Client: What is the target, and where is its site?

Consultant: It is a bacterial fimbrial protein. The site covers an exposed strand and the neighboring strands and loops. All structures and binding changes here are computed, not measured.

Client: The target sequence is: MKKYIIPFVATTLIFSVTTFAKDVDQGTLTVGGEVVDTTCYFVNGDSTTDIVVEDVVTSAMNQLINNESYTLKTGSTAHDLEIQCDGNTAPNIEVLASEFDANNFTLNKGTAENVGFAFFLGDGNMKRILPGVKTPLKDNGSGQYFLNINAQYERTSTDPVTKGSVESTVTIKISAD

The starting minibinder is: SDDDDVEITIGDPDELKDRNGKAYIDYYVEKKIGDEVEPRSRLIPKDQATEENVKAWYERLAQ

This is the structural model for those sequences.
């Protein structure tokens, strides 16, 4: 990763947000793994996990522009799912596109509008996962492979994010290649 | 402290293709205000990822 520092300071007029959290989004994401290649399996039999993303006030979400994620409220899988494929080959994951709209935003089954989830591999590299795209997992340095997903709120429209819940279900296809 | 110092660390952007073959650039920034670090990311269609548009986003974050 290349990093450099932008050397300018910008001044902005910002109204302080009232600290009463009456307009709070609640994020809940269910992750289901589906093995579609008979050469792979979940080691412990666990094929589902959850991500819970802490509530955020809508005024904070509305400071974002569309397609910008809000990383102060993030979540990781409640437990990692261990996957083994024949020959100890790296599994591939693919988030199934049926839970996403045409712009690659999650479909929200909750009551909040103009908000969804962005997904990243939980290996610390912040590598975004797009639906319908195969991504190989990296081992943990000891030949074990774990599914770990980070989720963040993402503003999905120039229209305002509204109060309510954010709920999604995603299915992750597991295959060997 | 919150002394209005904002430090932006720009991560290496990733080029991605979606399921339809459409190309995007995923930009990543760490915004530091005092001791707080706020990662931000933004997924932009590649044909809209002009130098002007990306610089405007970075400048907005540096506020």
């Amino acid at each position: 990763m290349k990093k450099y520092i932008i050397p300018f300071v910008a001044t902005t007029l910002i109204f302080s947000v009232t600290t009463f959290a009456k307009d709070v989004d609640q994020g809940t994401l269910t992750v289901g793994g589906e093995v579609v290649d008979t050469t792979c399996y979940f080691v412990n039999g666990d094929s589902t996990t959850d991500i819970v993303v802490e509530d955020v006030v809508t005024s904070a979400m509305n400071q974002l522009i569309n397609n910008e994620s809000y990383t102060l409220k993030t979540g990781s899988t409640a437990h990692d799912l261990e996957i083994q494929c024949d020959g100890n080959t790296a599994p591939n994951i693919e988030v199934l596109a049926s839970e996403f709209d045409a712009n690659n935003f999650t479909l929200n089954k909750g009551t909040a509008e103009n908000v969804g989830f962005a997904f990243f591999l939980g290996d610390g590299n912040m590598k975004r996962i797009l639906p319908g795209v195969k991504t190989p997992l990296k081992d943990n340095g000891s030949g074990q492979y774990f599914l770990n997903i980070n989720a963040q709120y993402e503003r999905t429209s120039t229209d305002p994010v509204t109060k309510g819940s954010v709920e999604s279900t995603v299915t992750i296809k597991i295959s060997a290649d | 402290s919150d002394d209005d110092d904002v430090e932006i660390t720009i991560g290496d952007p990733d080029e991605l293709k979606d399921r339809n073959g459409k190309a995007y650039i995923d930009y990543y920034v760490e915004k530091k205000i005092g001791d707080e670090v706020e990662p931000r990311s933004r997924l932009i269609p590649k044909d809209q990822a002009t130098e002007e548009n990306v610089k405007a986003w970075y400048e907005r974050l540096a506020q």

What do the binder mutations Y24H, V37A and R42K do?

Consultant: Y24 hydrogen-bonds to target N104, V37 grazes L72, and R42 lies against I65, N67 and E68. Predicted binding is essentially unchanged, so the start remains the working design. H24 and A37 make no lasting contact, while K42 keeps I65 and bonds to the N66 backbone. The original side chains seem dispensable.

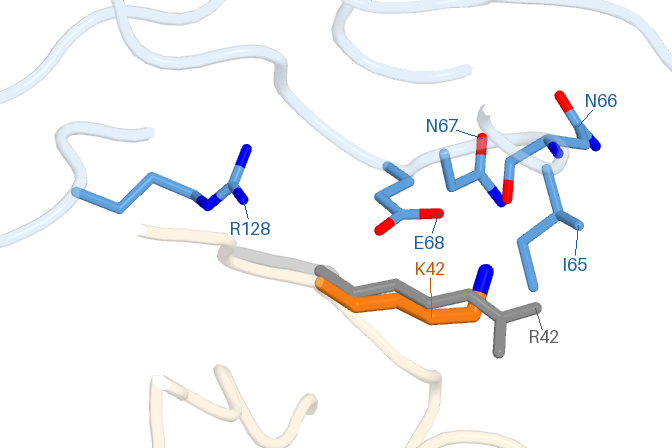
R42K near target I65, N67 and E68, with the old side chain gray, the new one orange and target residues blue. Here and below, any dashes link polar atoms that lie close in one sampled model; the text goes by what most predictions agree on, which may be fewer bonds.

Client: What about D18R, R19Q and L43I?

Consultant: Binder D18 and R19 both hydrogen-bond to target N104, and R19 rests on A97 and G132. L43 pairs its backbone with N67 and touches R128. The variant is predicted to bind far worse and is dropped. It has no reliable pose, so disruption around N104 is only a guess.

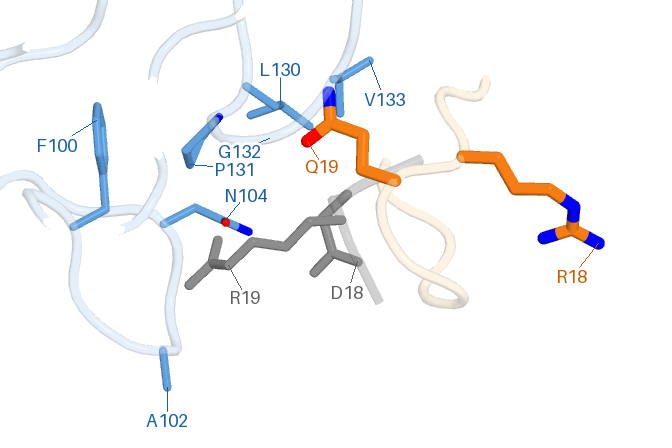
R19Q and D18R, overlaid on the earlier pose, near target N104 and G132.

Client: And R19Y with R40K?

Consultant: R19 reaches target N104 from a loop, and R40 forms a salt bridge with E68. This pair comes out far behind in the prediction, again without a dependable pose. Both this step and the previous one remove the long, positive side chain at 19, which may matter, though neither isolates it.

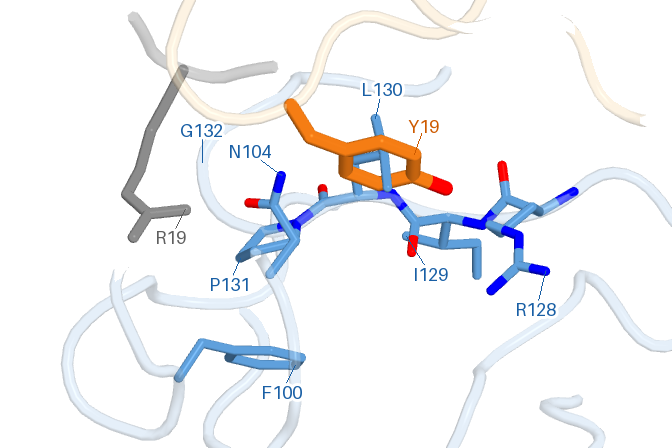
R19Y, overlaid on the earlier pose, near target N104 and P131.

Client: How do L16W and D18Q fare?

Consultant: L16 sits against target R128 and L130, and D18 bonds to N104. Predicted binding is greatly reduced, leaving the working design as it was. No convincing pose emerges. Tryptophan could be too bulky here, or the aspartate could be needed.

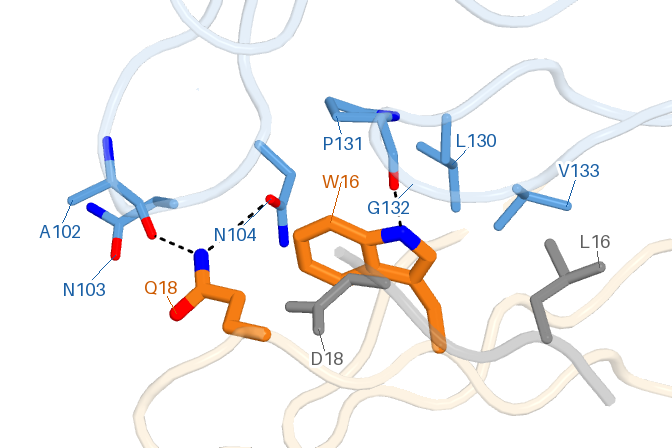
L16W and D18Q near target N104 and L130.

Client: What happens with G11Q and D26N?

Consultant: G11 has no stable contact, while D26 forms a salt bridge with target R128. The pair is predicted to improve binding greatly and enters the working design. Q11 rests on N125 and M126 and bonds to the M126 backbone. N26 still hydrogen-bonds to R128, and binder Y28 now meets F120 and Q152, although some contacts elsewhere lapse. Glutamine probably adds reach that glycine lacks, but the credit cannot be divided.

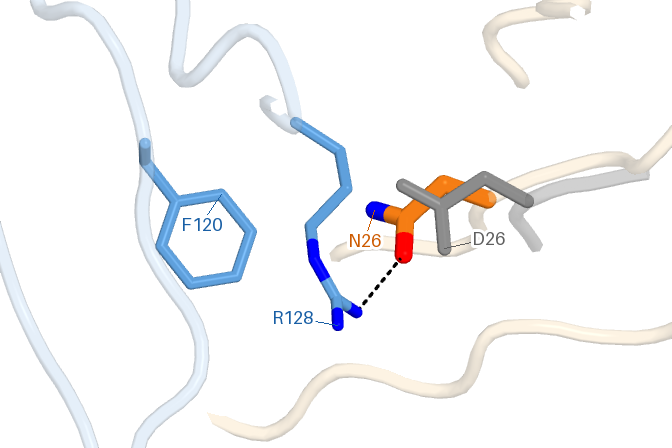
D26N beside target R128 and F120.

Client: What of K17R and S41N?

Consultant: K17 only brushes target L130 and V133. S41 pairs its backbone with S69 and lies against F120. These mutations are expected to hurt considerably and are discarded. R17 remains marginal and N41 keeps the pairing, but Q11 loses its M126 bond and Y28 loses F120 and Q152. The larger asparagine may crowd the center of the interface.

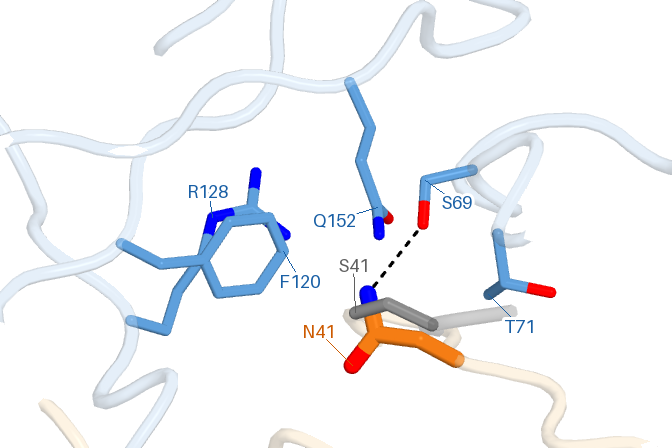
S41N among target S69, F120 and Q152.

Client: And L16A with L61H?

Consultant: L16 covers target R128 and L130, whereas helix residue L61 hardly reaches E68. The prediction puts this variant far behind the working design. H61 gains a hydrogen bond to E68, but A16 retains only L130, and Q11 loses contacts with N125 and M126. Alongside the tryptophan result, this suggests that leucine's size suits position 16, though both steps carry a second mutation.

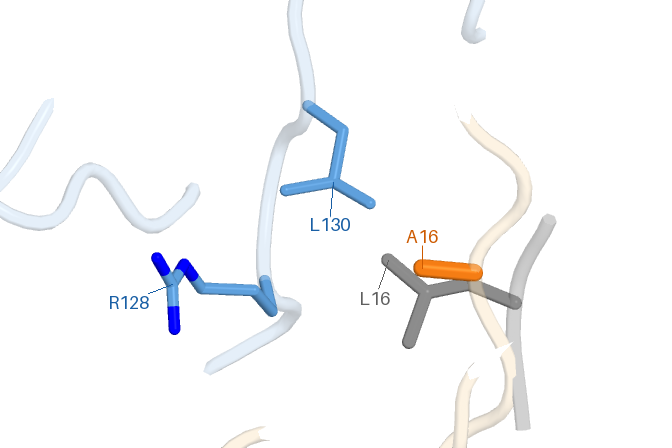
L16A beside target R128 and L130.

Client: What do D14Q and P39F do?

Consultant: D14 skims target K127 and R128, and P39 touches T71 and Q152. The variant is predicted to bind better and becomes the working design. Q14 settles against K127 and R128, bonding to the R128 backbone. F39 pairs its backbone with T71 and contacts T71, K73 and T74. Unlike proline, it has a backbone NH to donate, which may favor joining the target's strand.

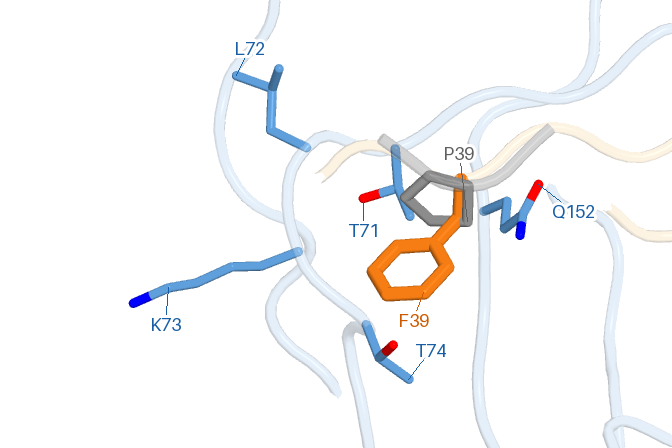
P39F along target T71, K73 and T74.

Client: How about K22R and E51D?

Consultant: Neither binder residue has a consistent target contact. Predicted binding stays about level, and neither mutation is kept. The replacements preserve charge and also miss the target, which probably explains the result.

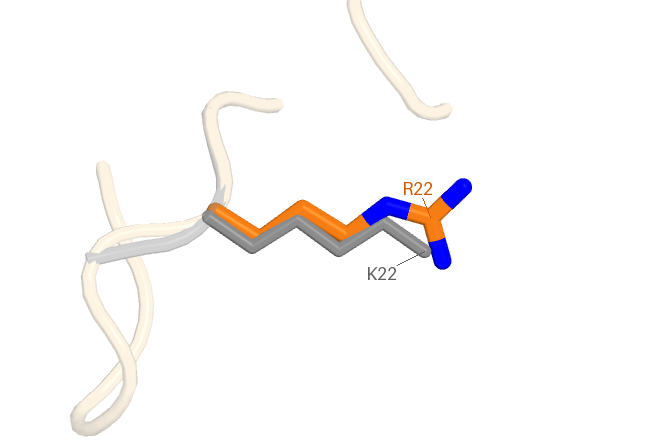
K22R, with no target residue close enough to be drawn.

Client: And F39N with R40L?

Consultant: F39 lies along target T71, K73 and T74. R40 touches L64 and Y70 and forms the E68 salt bridge. The prediction shows little difference, so the working design stands. N39 keeps only T74, losing even the backbone pairing, and L40 keeps only Y70. Binder R42 picks up a salt bridge with E68, possibly compensating.

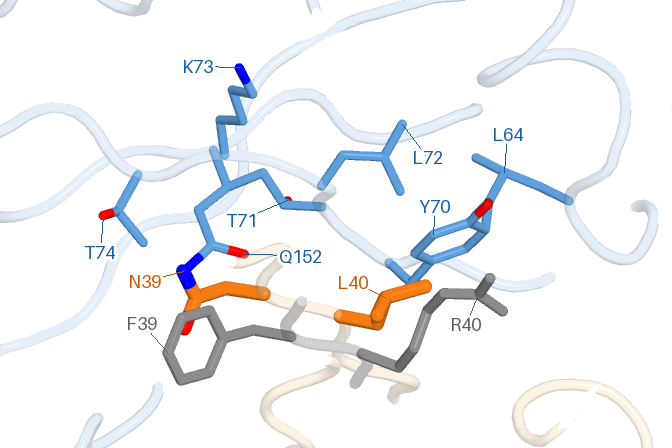
F39N and R40L near target Y70, T71 and T74.

Client: What about Y28P, F39I and L61E?

Consultant: Y28 rests on target F120 and M126 and hydrogen-bonds to Q152. F39 pairs with T71, and L61 is just within reach of E68. Together they are predicted to impair binding severely and are set aside. I39 keeps the pairing, but P28 leaves the target, and Q11 and N26 lose hydrogen bonds. Proline may distort the binder's strand, while E61 brings negative charge close to E68. Either could contribute.

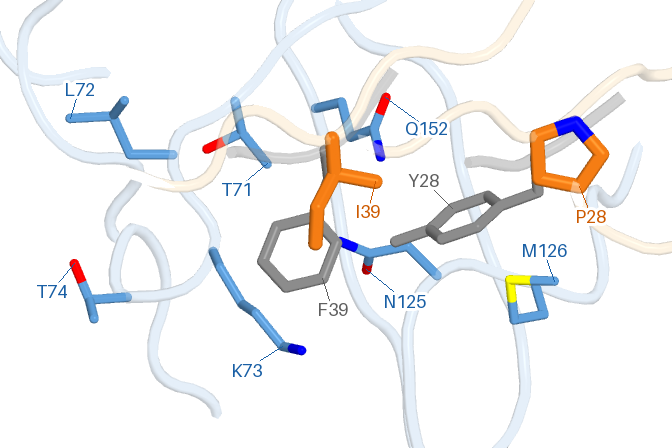
F39I and Y28P near target T71, M126 and Q152.

Client: What comes of T9I and F39E?

Consultant: T9 makes no regular contact, and F39 spans target T71, K73 and T74. Predicted binding barely moves, and the working design stays. I9 is also off the interface, while E39 holds only T71, backbone pairing included. The aromatic ring appears unnecessary.

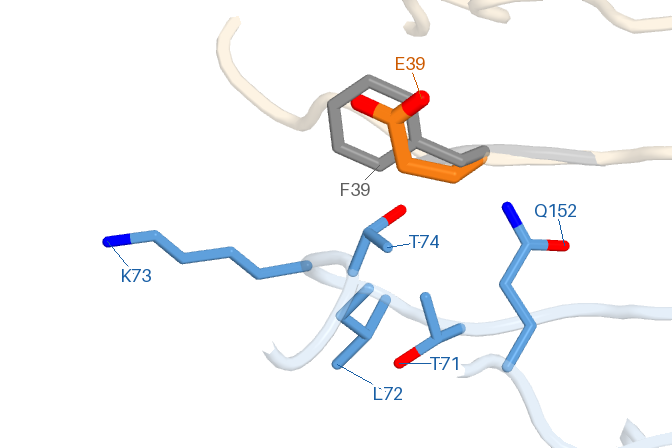
F39E beside target T71 and K73.

Client: And F39Q with L43Q?

Consultant: F39 has those same contacts, and L43 lies on target R128 and L130. This variant comes out behind in the prediction and is not kept. Q39 retains T71 and K73. Q43 bonds to R128 and the N67 backbone but leaves L130, and Y28 loses its Q152 bond. Since 39 tolerates other polar residues, losing nonpolar character at 43 is the likelier cost, despite new binder contacts with K73.

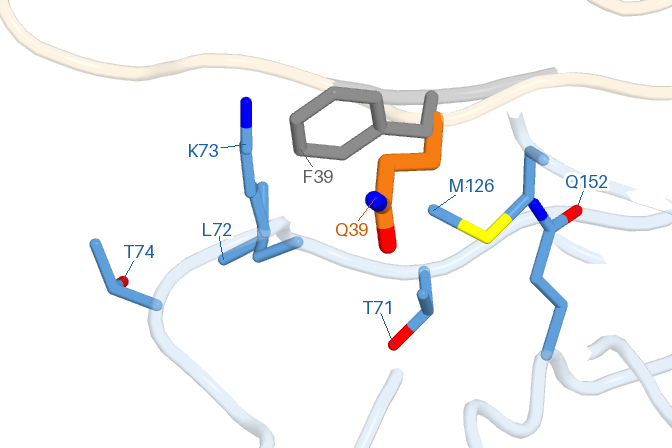
F39Q near target T71, K73 and T74.

Client: What do N20F, K22R and R42L do?

Consultant: N20 and K22 have no persistent contacts, and R42 touches target I65. Predicted binding is improved, and all three join the working design. F20 rests on A102, R22 bonds to the A102 backbone, and L42 lies against I65 and E68. Leucine plausibly suits the nonpolar I65. K22R made no apparent difference earlier, so it is unlikely to act alone.

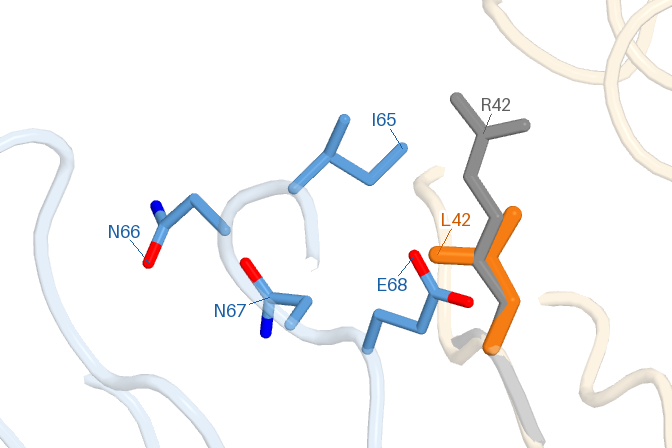
R42L beside target I65 and E68.

Client: How do R19K, F20N and F39L compare?

Consultant: R19 touches target A97, P131 and G132 and bonds to N104 and the D101 backbone. F20 contacts A102, and F39 pairs with T71. The variant is predicted to bind about equally well and is not adopted. K19 keeps A97, G132 and N104, so lysine seems an adequate substitute, and L39 keeps the pairing. Both A102 contacts disappear, suggesting that L42 mattered more in the previous step.

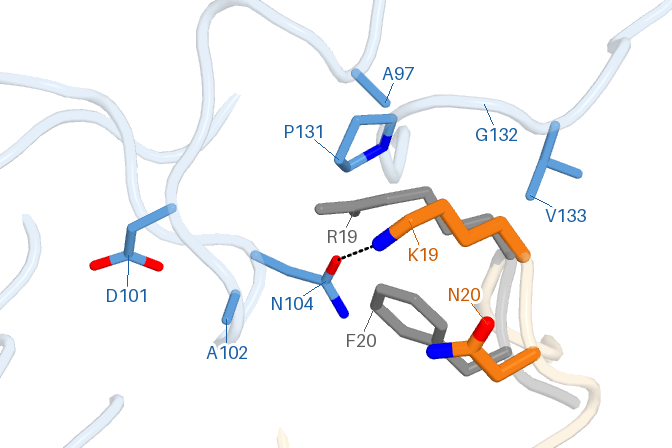
R19K and F20N near target A97, A102 and N104.

Client: What about F39V and L43I?

Consultant: F39 and L43 pair their backbones with target T71 and N67 respectively, and L43 touches R128. No clear change in binding is predicted, so the working design holds. Both pairings survive, and I43 contacts N67, R128 and L130. Isoleucine seems acceptable here, which points to D18R or R19Q for the earlier loss involving L43I.

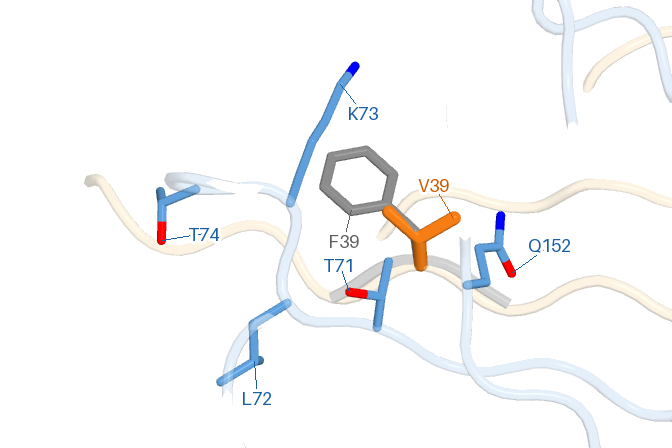
F39V beside target T71 and K73.

Client: And Q14D with F39E?

Consultant: Q14 lies on target K127 and R128 and bonds to the R128 backbone, while F39 runs along T71, K73 and T74. Predicted binding is much the same, and neither mutation is retained. D14 makes only glancing contact, and E39 still pairs with T71. The earlier gain from D14Q and P39F may therefore owe most to removing proline.

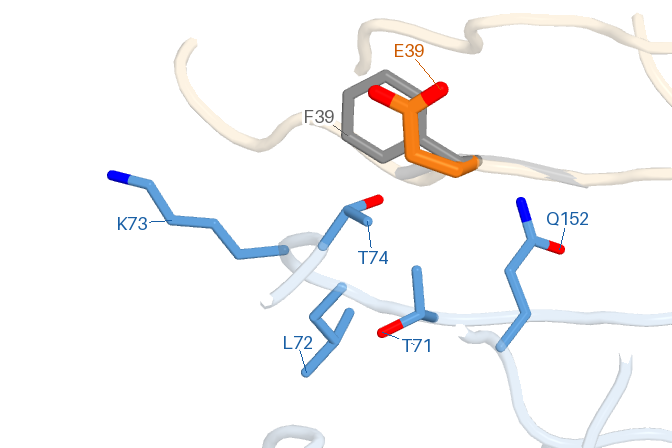
F39E near target T71, K73 and T74.

Client: Which design is best overall?

Consultant: The working design with G11Q, D14Q, N20F, K22R, D26N, P39F and R42L has a confidently modelled interface and is predicted to bind far better than the start. Its sequence is: SDDDDVEITIQDPQELKDRFGRAYINYYVEKKIGDEVEFRSLLIPKDQATEENVKAWYERLAQ

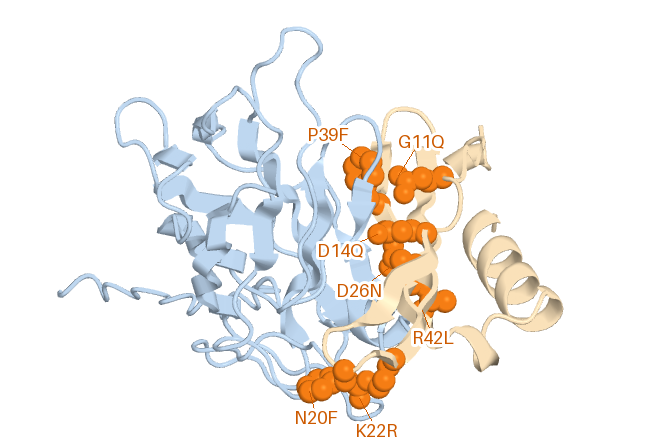
The final complex, with the target pale blue, the binder pale orange and side chains that differ from the start as orange spheres.

Client: What does this target want from a binder?

Consultant: The predictions favor a strand that pairs binder positions 39, 41 and 43 with target T71, S69 and N67. Position 39 accepts varied side chains in place of proline. Small serine appears to suit 41, leucine 42, and leucine or isoleucine 43.

Beside that strand, they favor Q11 reaching target M126, N26 and a medium-sized nonpolar residue at 16 against R128, and aromatic Y28 over F120. Near target N104, they favor keeping D18 and arginine or lysine at 19. Positions 14, 20 and 40 look more forgiving.

The modelled losses argue against proline at 28, a larger residue at 41, a polar one at 43, tryptophan or alanine at 16, and added negative charge near target E68. Every step combines mutations, so these individual preferences remain inferences.